# Minibinder designs against a Robertmurraya sigma-70 factor

The target was the DNA-directed RNA polymerase sigma-70 factor from Robertmurraya.

Target sequence: MTTNEQLVIKAIAGNEAAFIELMKMYKIDLYKTGLSFFKNEEEALEAIQEVTYRAYKSIRKIKEPAYFKTWLMRIMINYCQDQLKKKKREVLNEDYIQAQGVSESHSALEIEDVLQSLDSRSRELLTLKYLHGLKIKEIAYAMDCPEGTIKTWLHKALQEMRSKFSEEGEN

Starting binder: MIKELLYEAVEEYKVPDEDKMEAIVSRILNLYAELLMEGKSKEEIDEMLDKELDYLFKKFKGEI

Predicted structure:
Amino acid sequence: MTTNEQLVIKAIAGNEAAFIELMKMYKIDLYKTGLSFFKNEEEALEAIQEVTYRAYKSIRKIKEPAYFKTWLMRIMINYCQDQLKKKKREVLNEDYIQAQGVSESHSALEIEDVLQSLDSRSRELLTLKYLHGLKIKEIAYAMDCPEGTIKTWLHKALQEMRSKFSEEGEN
Amino acid sequence: MIKELLYEAVEEYKVPDEDKMEAIVSRILNLYAELLMEGKSKEEIDEMLDKELDYLFKKFKGEI
């Protein structure tokens, strides 16, 4: 049993020091996630605070302590996506004036726009797999899906990224 | 049309086996996070990622 698993088991049993230690261990990963979604330090820190609270309330629901990282990152990603959805409803539609969306600068890579154009599931999968290095098995467990389904969805997400990264797609 | 369909299939099969796209996406997402942590501006980040992406595509196409 790993040290992380021992801490998770203690935190499930109500040990607050163990829970705090777990959150400290993953603080940088949480911060990276928040920055990649919000591009704003203050919002990323707010996200960490809210996710810490949500994790604290939900940690007893973890069925497999070995997959704690995946479970925690999903809470973070879901929070980030909910907040971006909320912001989207609040954003002015000024670029709507232009037959929109396509009035942008041709070949320049705008990573933020690429990531925002992904559906929520694709972005979650790419973040879990490639930003956090989680394995298909861990992701499948956390999402309650067969590994084959996760592989298929990742394949589609990668093809979407390929299309958006390709300069050839815009002749 | 047939030739274009075959070319597209061959390009996808030859150039970016899934492993190559995984490496590219992994590199870009991690570099993005690193640049954000360094406090780089949006313009700097977009420019640096665009250069890195261009380098990676050329590399796996054999142009460099």

All structures and effects on binding were computed, and none was tested experimentally.

## Design 1: D46L

In helix 3 of the starting binder, D46 lay against target L109 and E110 and hydrogen-bonded to the backbone of target I111. Leucine was far inferior by the score, and the start remained the working design. The mutant could not be placed reliably, perhaps because a leucine side chain cannot supply that hydrogen bond.

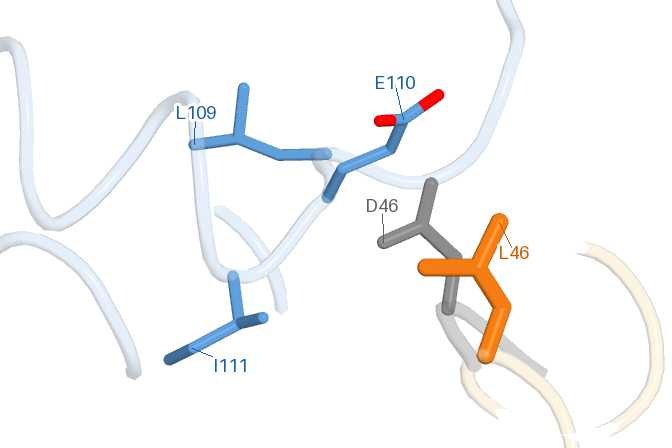
D46L, with the old side chain in gray, the new one in orange and target L109, E110 and I111 in blue. Only one of the repeated predictions is pictured each time, with dashes for its possible hydrogen bonds; only those that persist from model to model count as bonds in the text.

## Design 2: Y13F

Binder Y13, in helix 1, had no consistent contact with the target. Removing its hydroxyl left the score about level, and the mutation was dropped. Phenylalanine found no partner either.

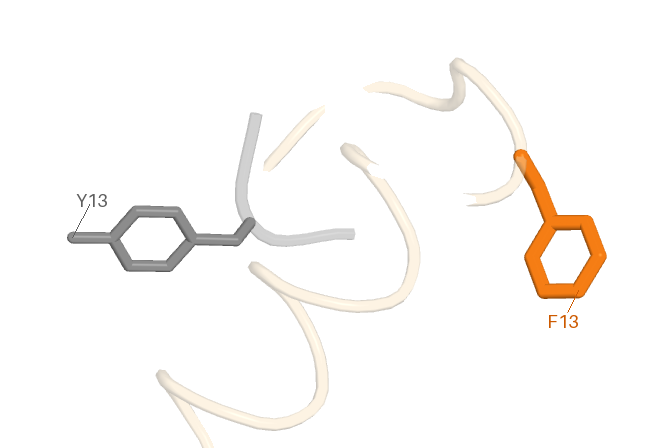
Y13F, with the old binder overlaid on the new pose and no target residue near enough to draw.

## Design 3: Y32R

Binder Y32, in helix 2, rested against target S36, I111 and L115. Arginine proved superior by the score, and this became the working design.

R32 kept the contacts with S36 and L115, adding a hydrogen bond to the S36 backbone and a salt bridge to target E112. Its long stem and charged tip probably suited this partly hydrophobic, partly polar site, despite the like charge of target R123 nearby. Elsewhere, target F165 gained contact with binder M21 and lost it with binder I28, while binder D46 lost its packing with target L109 and its hydrogen bond to I111.

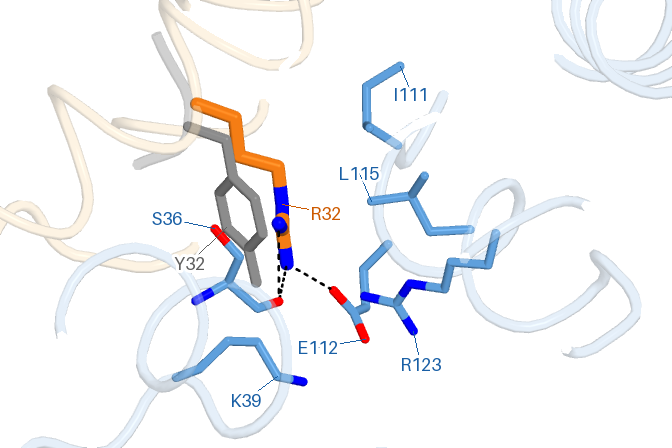
Y32R among target S36, K39, I111, E112, L115 and R123.

## Design 4: Y7K

In helix 1, binder Y7 made no lasting target contact. The lysine version scored about the same as the working design and was set aside. K7 also stayed unengaged, its charge finding no steady partner on the target.

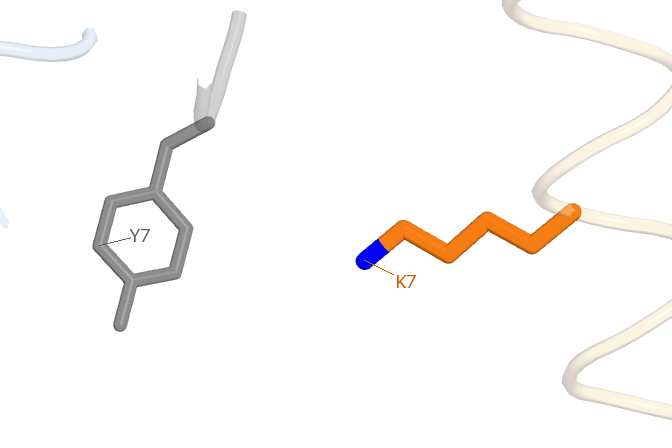
Y7K, with the old binder overlaid on the new pose and no target residue within drawing range.

## Design 5: L29Y

Binder L29, in helix 2, sat against target L115 and L126. Tyrosine was inferior by the score, so leucine stayed. Y29 retained both contacts and reached target Y130. Binder R32 gained a hydrogen bond to target S36, but binder A33 left target K32. The larger, more polar ring may have fitted this hydrophobic patch poorly.

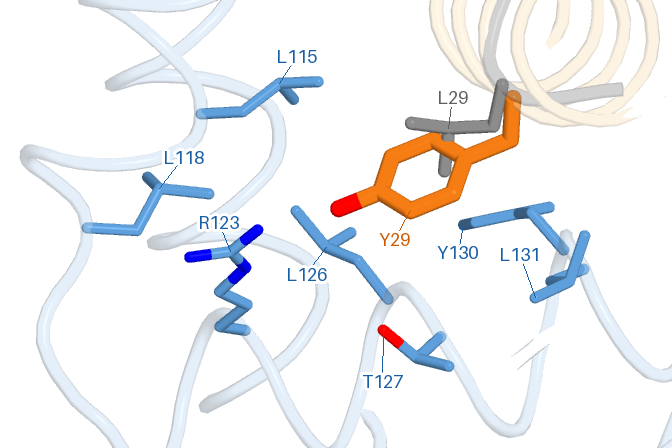
L29Y near target L115, L126, Y130 and their neighbors.

## Design 6: L36F

Binder L36, also in helix 2, touched target L35 and K39. By the score, phenylalanine was far inferior, and it was rejected. F36 met the same residues, but the binder shifted. New contacts formed, including binder L6 with target F165, while binder V25 left target L158, binder L29 left target L126, and binder R32 lost its bond to the target S36 backbone. The ring's bulk plausibly displaced the helix.

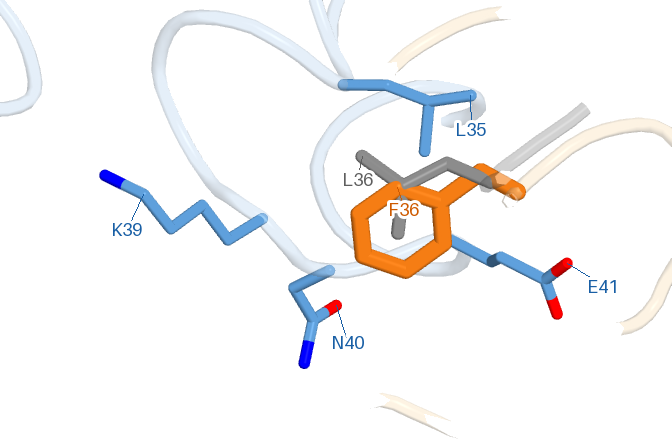
L36F near target L35, K39, N40 and E41, with the old binder overlaid on the new pose.

## Design 7: L53Y

From helix 3, binder L53 leaned on target F165. The mutation gave an inferior score and was not kept. Y53 touched target L109 as well as F165, so the contacts did not explain the decline, though added bulk or polarity may have contributed.

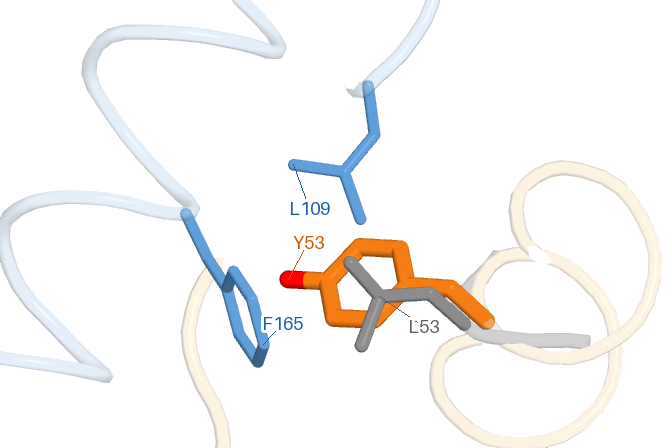
L53Y beside target L109 and F165.

## Design 8: L49I

Binder L49, in helix 3, contacted target I111. Isoleucine made no clear difference to the score and was not adopted. It preserved that contact, as might be expected of a similarly sized hydrophobic residue. Binder R32 and D46 picked up target I111 and L109, respectively, while binder E18 lost packing with target H155.

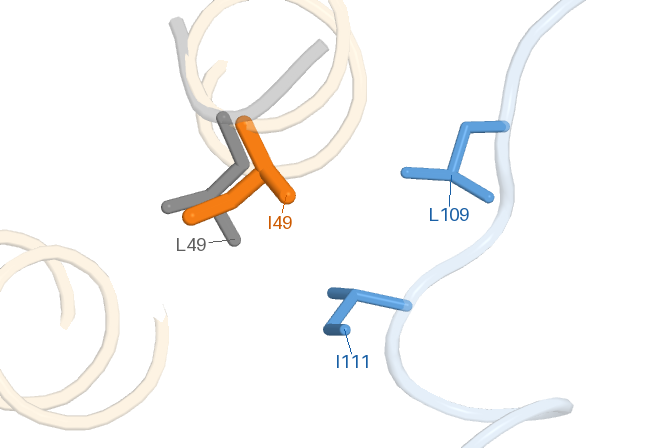
L49I beside target L109 and I111.

## Design 9: D46S

In the working design, binder D46 sat near the like charge of target E110. Serine was comparable by the score, and aspartate stayed. S46 had no steady target contact. Unlike the leucine mutation, this one came after the hydrogen bond to target I111 had already gone, which may explain the tolerance.

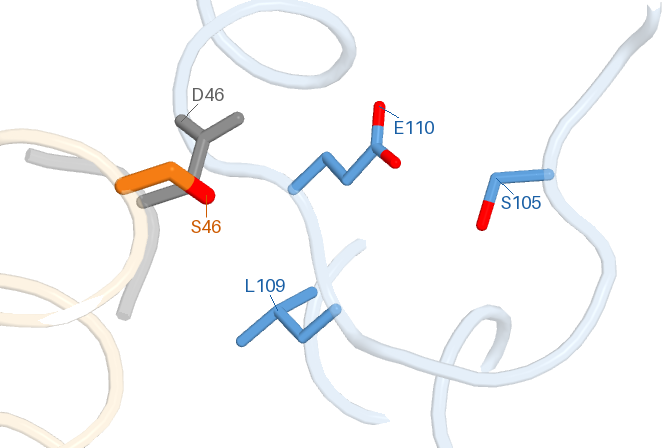
D46S near target S105, L109 and E110.

## Design 10: E18A

Binder E18, early in helix 2, hydrogen-bonded to target H155 and lay against H155 and L158. The score held roughly steady with alanine, which was not carried forward. A18 only grazed target H155 and Q159, suggesting that the glutamate's contacts had added little.

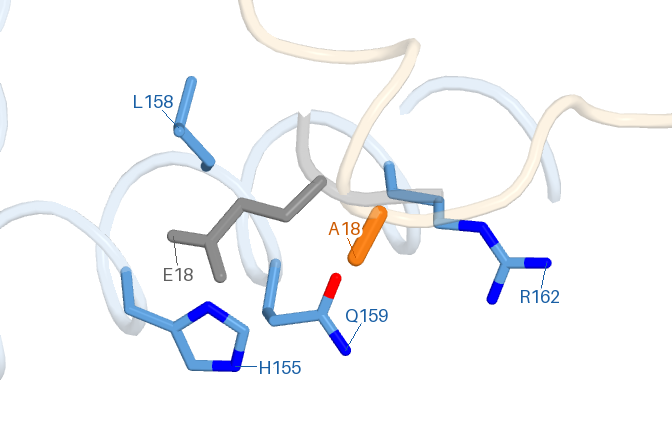
E18A near target H155, L158, Q159 and R162.

## Design 11: S26P

Midway along helix 2, binder S26 touched target Y130. The proline design was far inferior by the score and was discarded. No dependable binding arrangement emerged. Proline lacks a backbone amide hydrogen and probably disrupted this central interface helix.

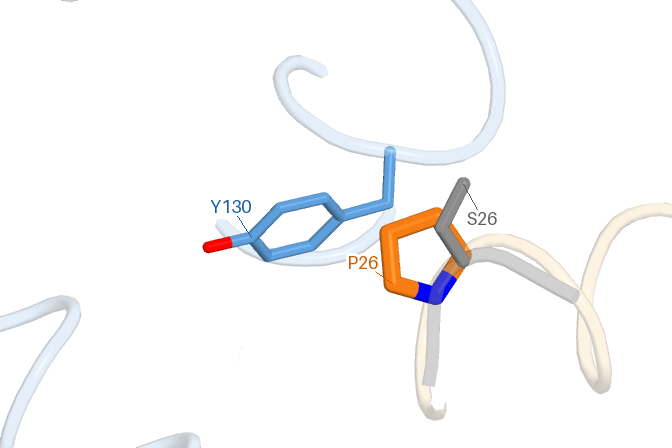
S26P beside target Y130, with the variant overlaid on the earlier design's pose.

## Design 12: L29W

Tryptophan replaced binder L29, which nestled against target L115 and L126. The result was far inferior by the score, and leucine was again retained. The binder's placement became uncertain. Together with tyrosine, this suggested a site that grew less accommodating as the side chain grew larger.

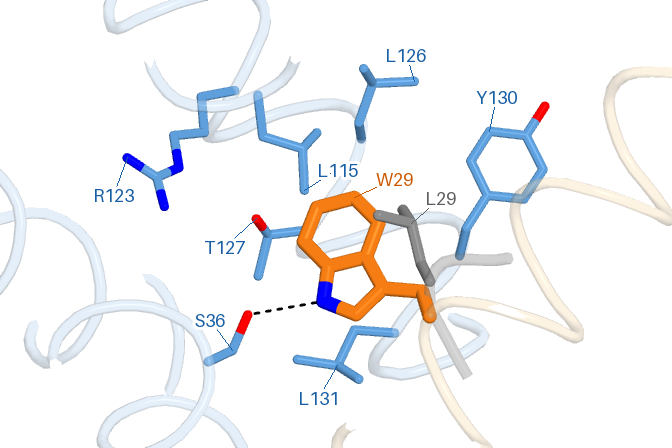
L29W among target L115, L126, Y130, L131 and nearby residues.

## Design 13: L53V

Binder L53, in contact with target F165, was shortened to valine. The two designs scored about equally, so the working design stood. V53 traded F165 for target L109, which binder D50 also engaged. This position appeared to tolerate a smaller aliphatic residue more readily than tyrosine.

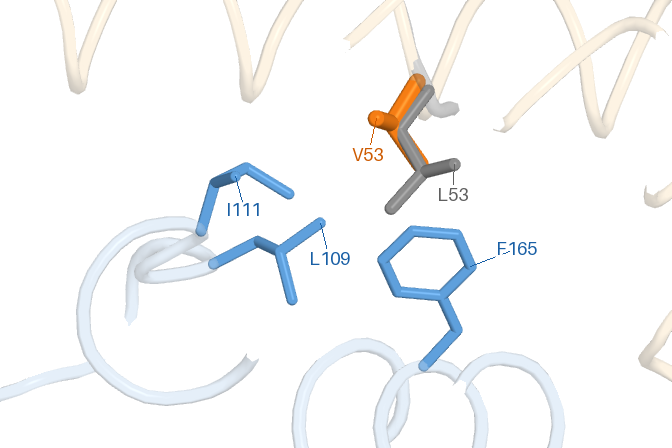
L53V near target L109, I111 and F165.

## Design 14: D50E

Binder D50, in helix 3, only brushed target L109. Lengthening it to glutamate left the score essentially unchanged, and the mutation was dropped. E50 had no consistent target contact, in keeping with a peripheral position in this pose.

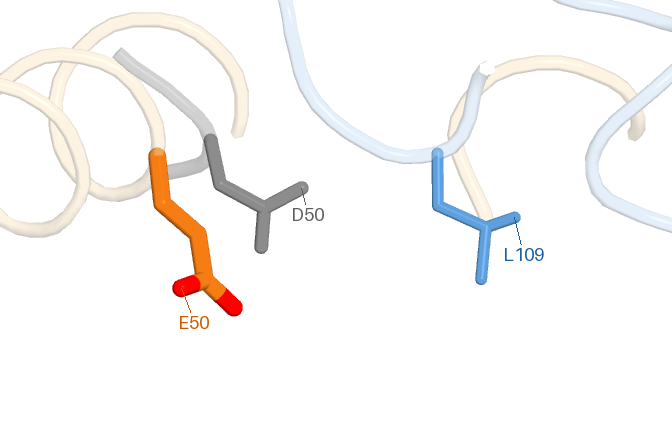
D50E beside target L109.

## Design 15: K42R

Binder K42, in helix 3, formed a salt bridge with target E110. Arginine was neither clearly superior nor inferior by the score and was not kept. R42 lost the bridge and approached the like charge of target K39, so the contacts did not account for the even result.

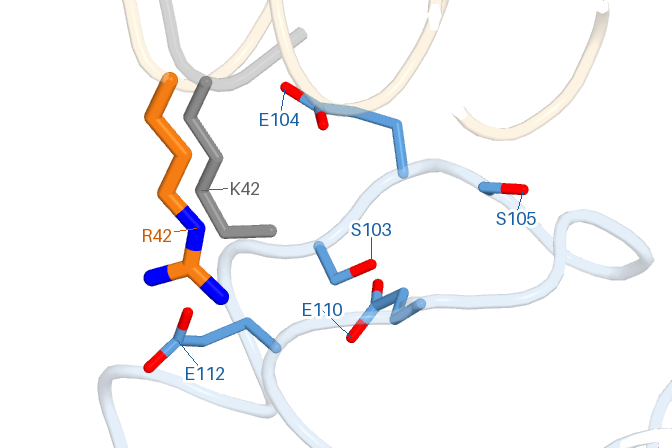
K42R near target S103, E104, S105, E110 and E112.

## Design 16: E43M

Binder E43, in helix 3, lacked a regular partner on the target. Methionine scored on a par with it and was passed over. The hydrophobic side chain established no lasting contact either.

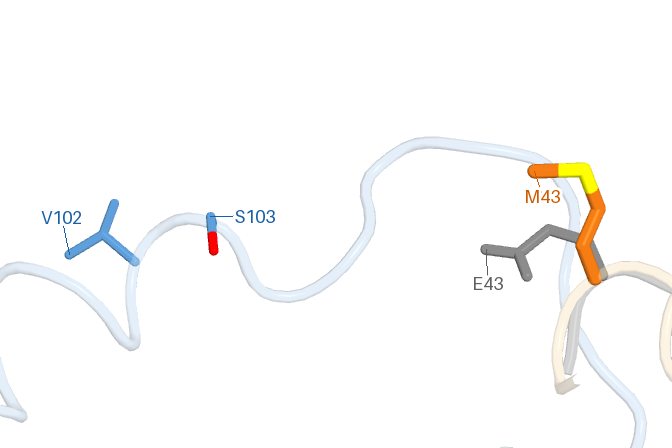
E43M near target V102 and S103.

## Design 17: R32K

Binder R32 touched target S36 and L115, bonded to the S36 backbone and paired with E112, close to R123. Lysine was far inferior by the score, so arginine remained. The mutant had no reliably modeled position. Positive charge alone appeared insufficient, and arginine's reach and flat, hydrogen-bonding tip probably mattered. The original tyrosine may have compensated through packing.

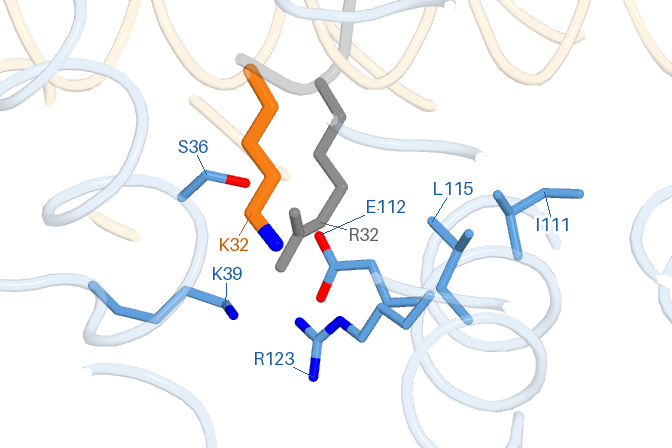
R32K among target S36, K39, I111, E112, L115 and R123.

## Design 18: P16A

Binder P16, in the loop before helix 2, hydrogen-bonded through its backbone to target R162. Alanine was superior by the score and joined Y32R in the working design.

A16 kept that bond, but the pose changed. In helix 1, binder L6 and Y7 reached target I111, and Y7 also met target S107. Binder E18 lost target H155, and binder M21 lost target F165. Removing proline's constraint may have let the loop bring helix 1 onto a surface previously occupied by helix 3.

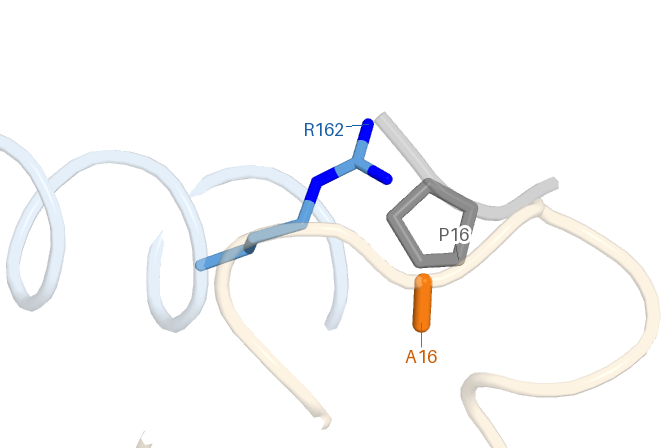
P16A beside target R162.

## Design 19: Y7S

Binder Y7 now lay across target S107, A108 and I111. Serine gave a similar score and was not adopted. S7 only skimmed target S107, suggesting that the ring's packing was not essential to the new arrangement.

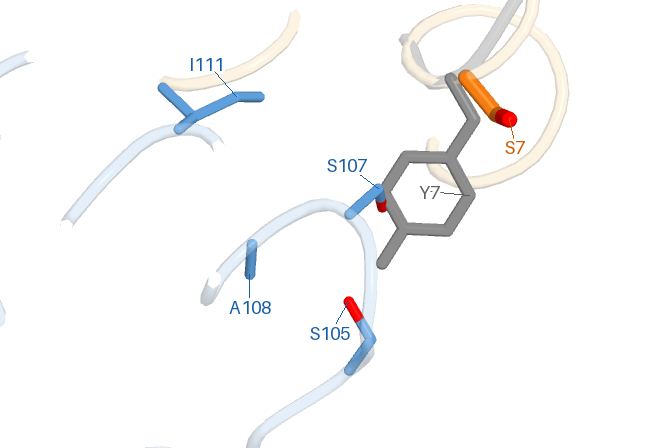
Y7S near target S105, S107, A108 and I111.

## The resulting binder

Design 18, carrying Y32R and P16A, was the best overall. It was far superior to the start by the score, and its interface was predicted with confidence.

Final binder: MIKELLYEAVEEYKVADEDKMEAIVSRILNLRAELLMEGKSKEEIDEMLDKELDYLFKKFKGEI

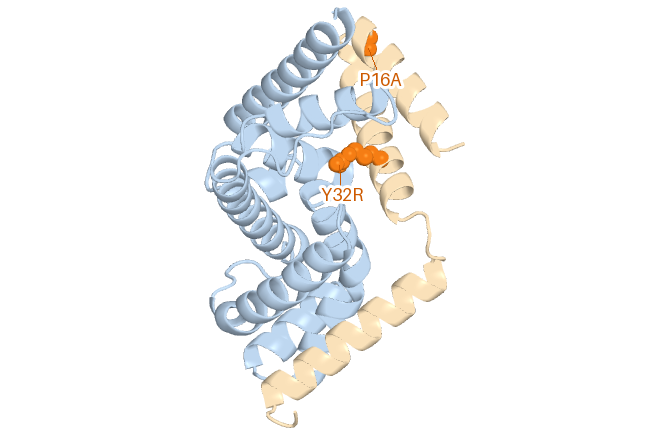
The final complex, with the target in pale blue, the binder in pale orange and the mutated side chains A16 and R32 as orange spheres.

## What the predictions favored

The predictions favored an intact binder helix 2 as the core of the interface. Its E22, V25, S26 and N30 gathered around target Y130, while L29 and L36 met hydrophobic patches at target L126 and L35. Alanine was preferred to proline in the preceding loop.

The flanking helices were less settled. In the final model, binder L6, V10 and Y13 covered the surface around target I111 and F165. Helix 3 lay elsewhere, with binder L49, L53 and F57 against target Y31, M23 and F19, and binder D46, D50 and D54 paired with target K24 or K27. Mutations at position 13 and in helix 3 preceded this arrangement, so their outcomes may not transfer.

The clearest predicted preferences were for binder arginine at 32, linking target S36 and E112, leucine at 29 and 36, and alanine at 16. The choices to avoid were aromatic bulk at 29 or 36, proline at 26 and lysine at 32, along with leucine at 46 and tyrosine at 53 in the earlier poses.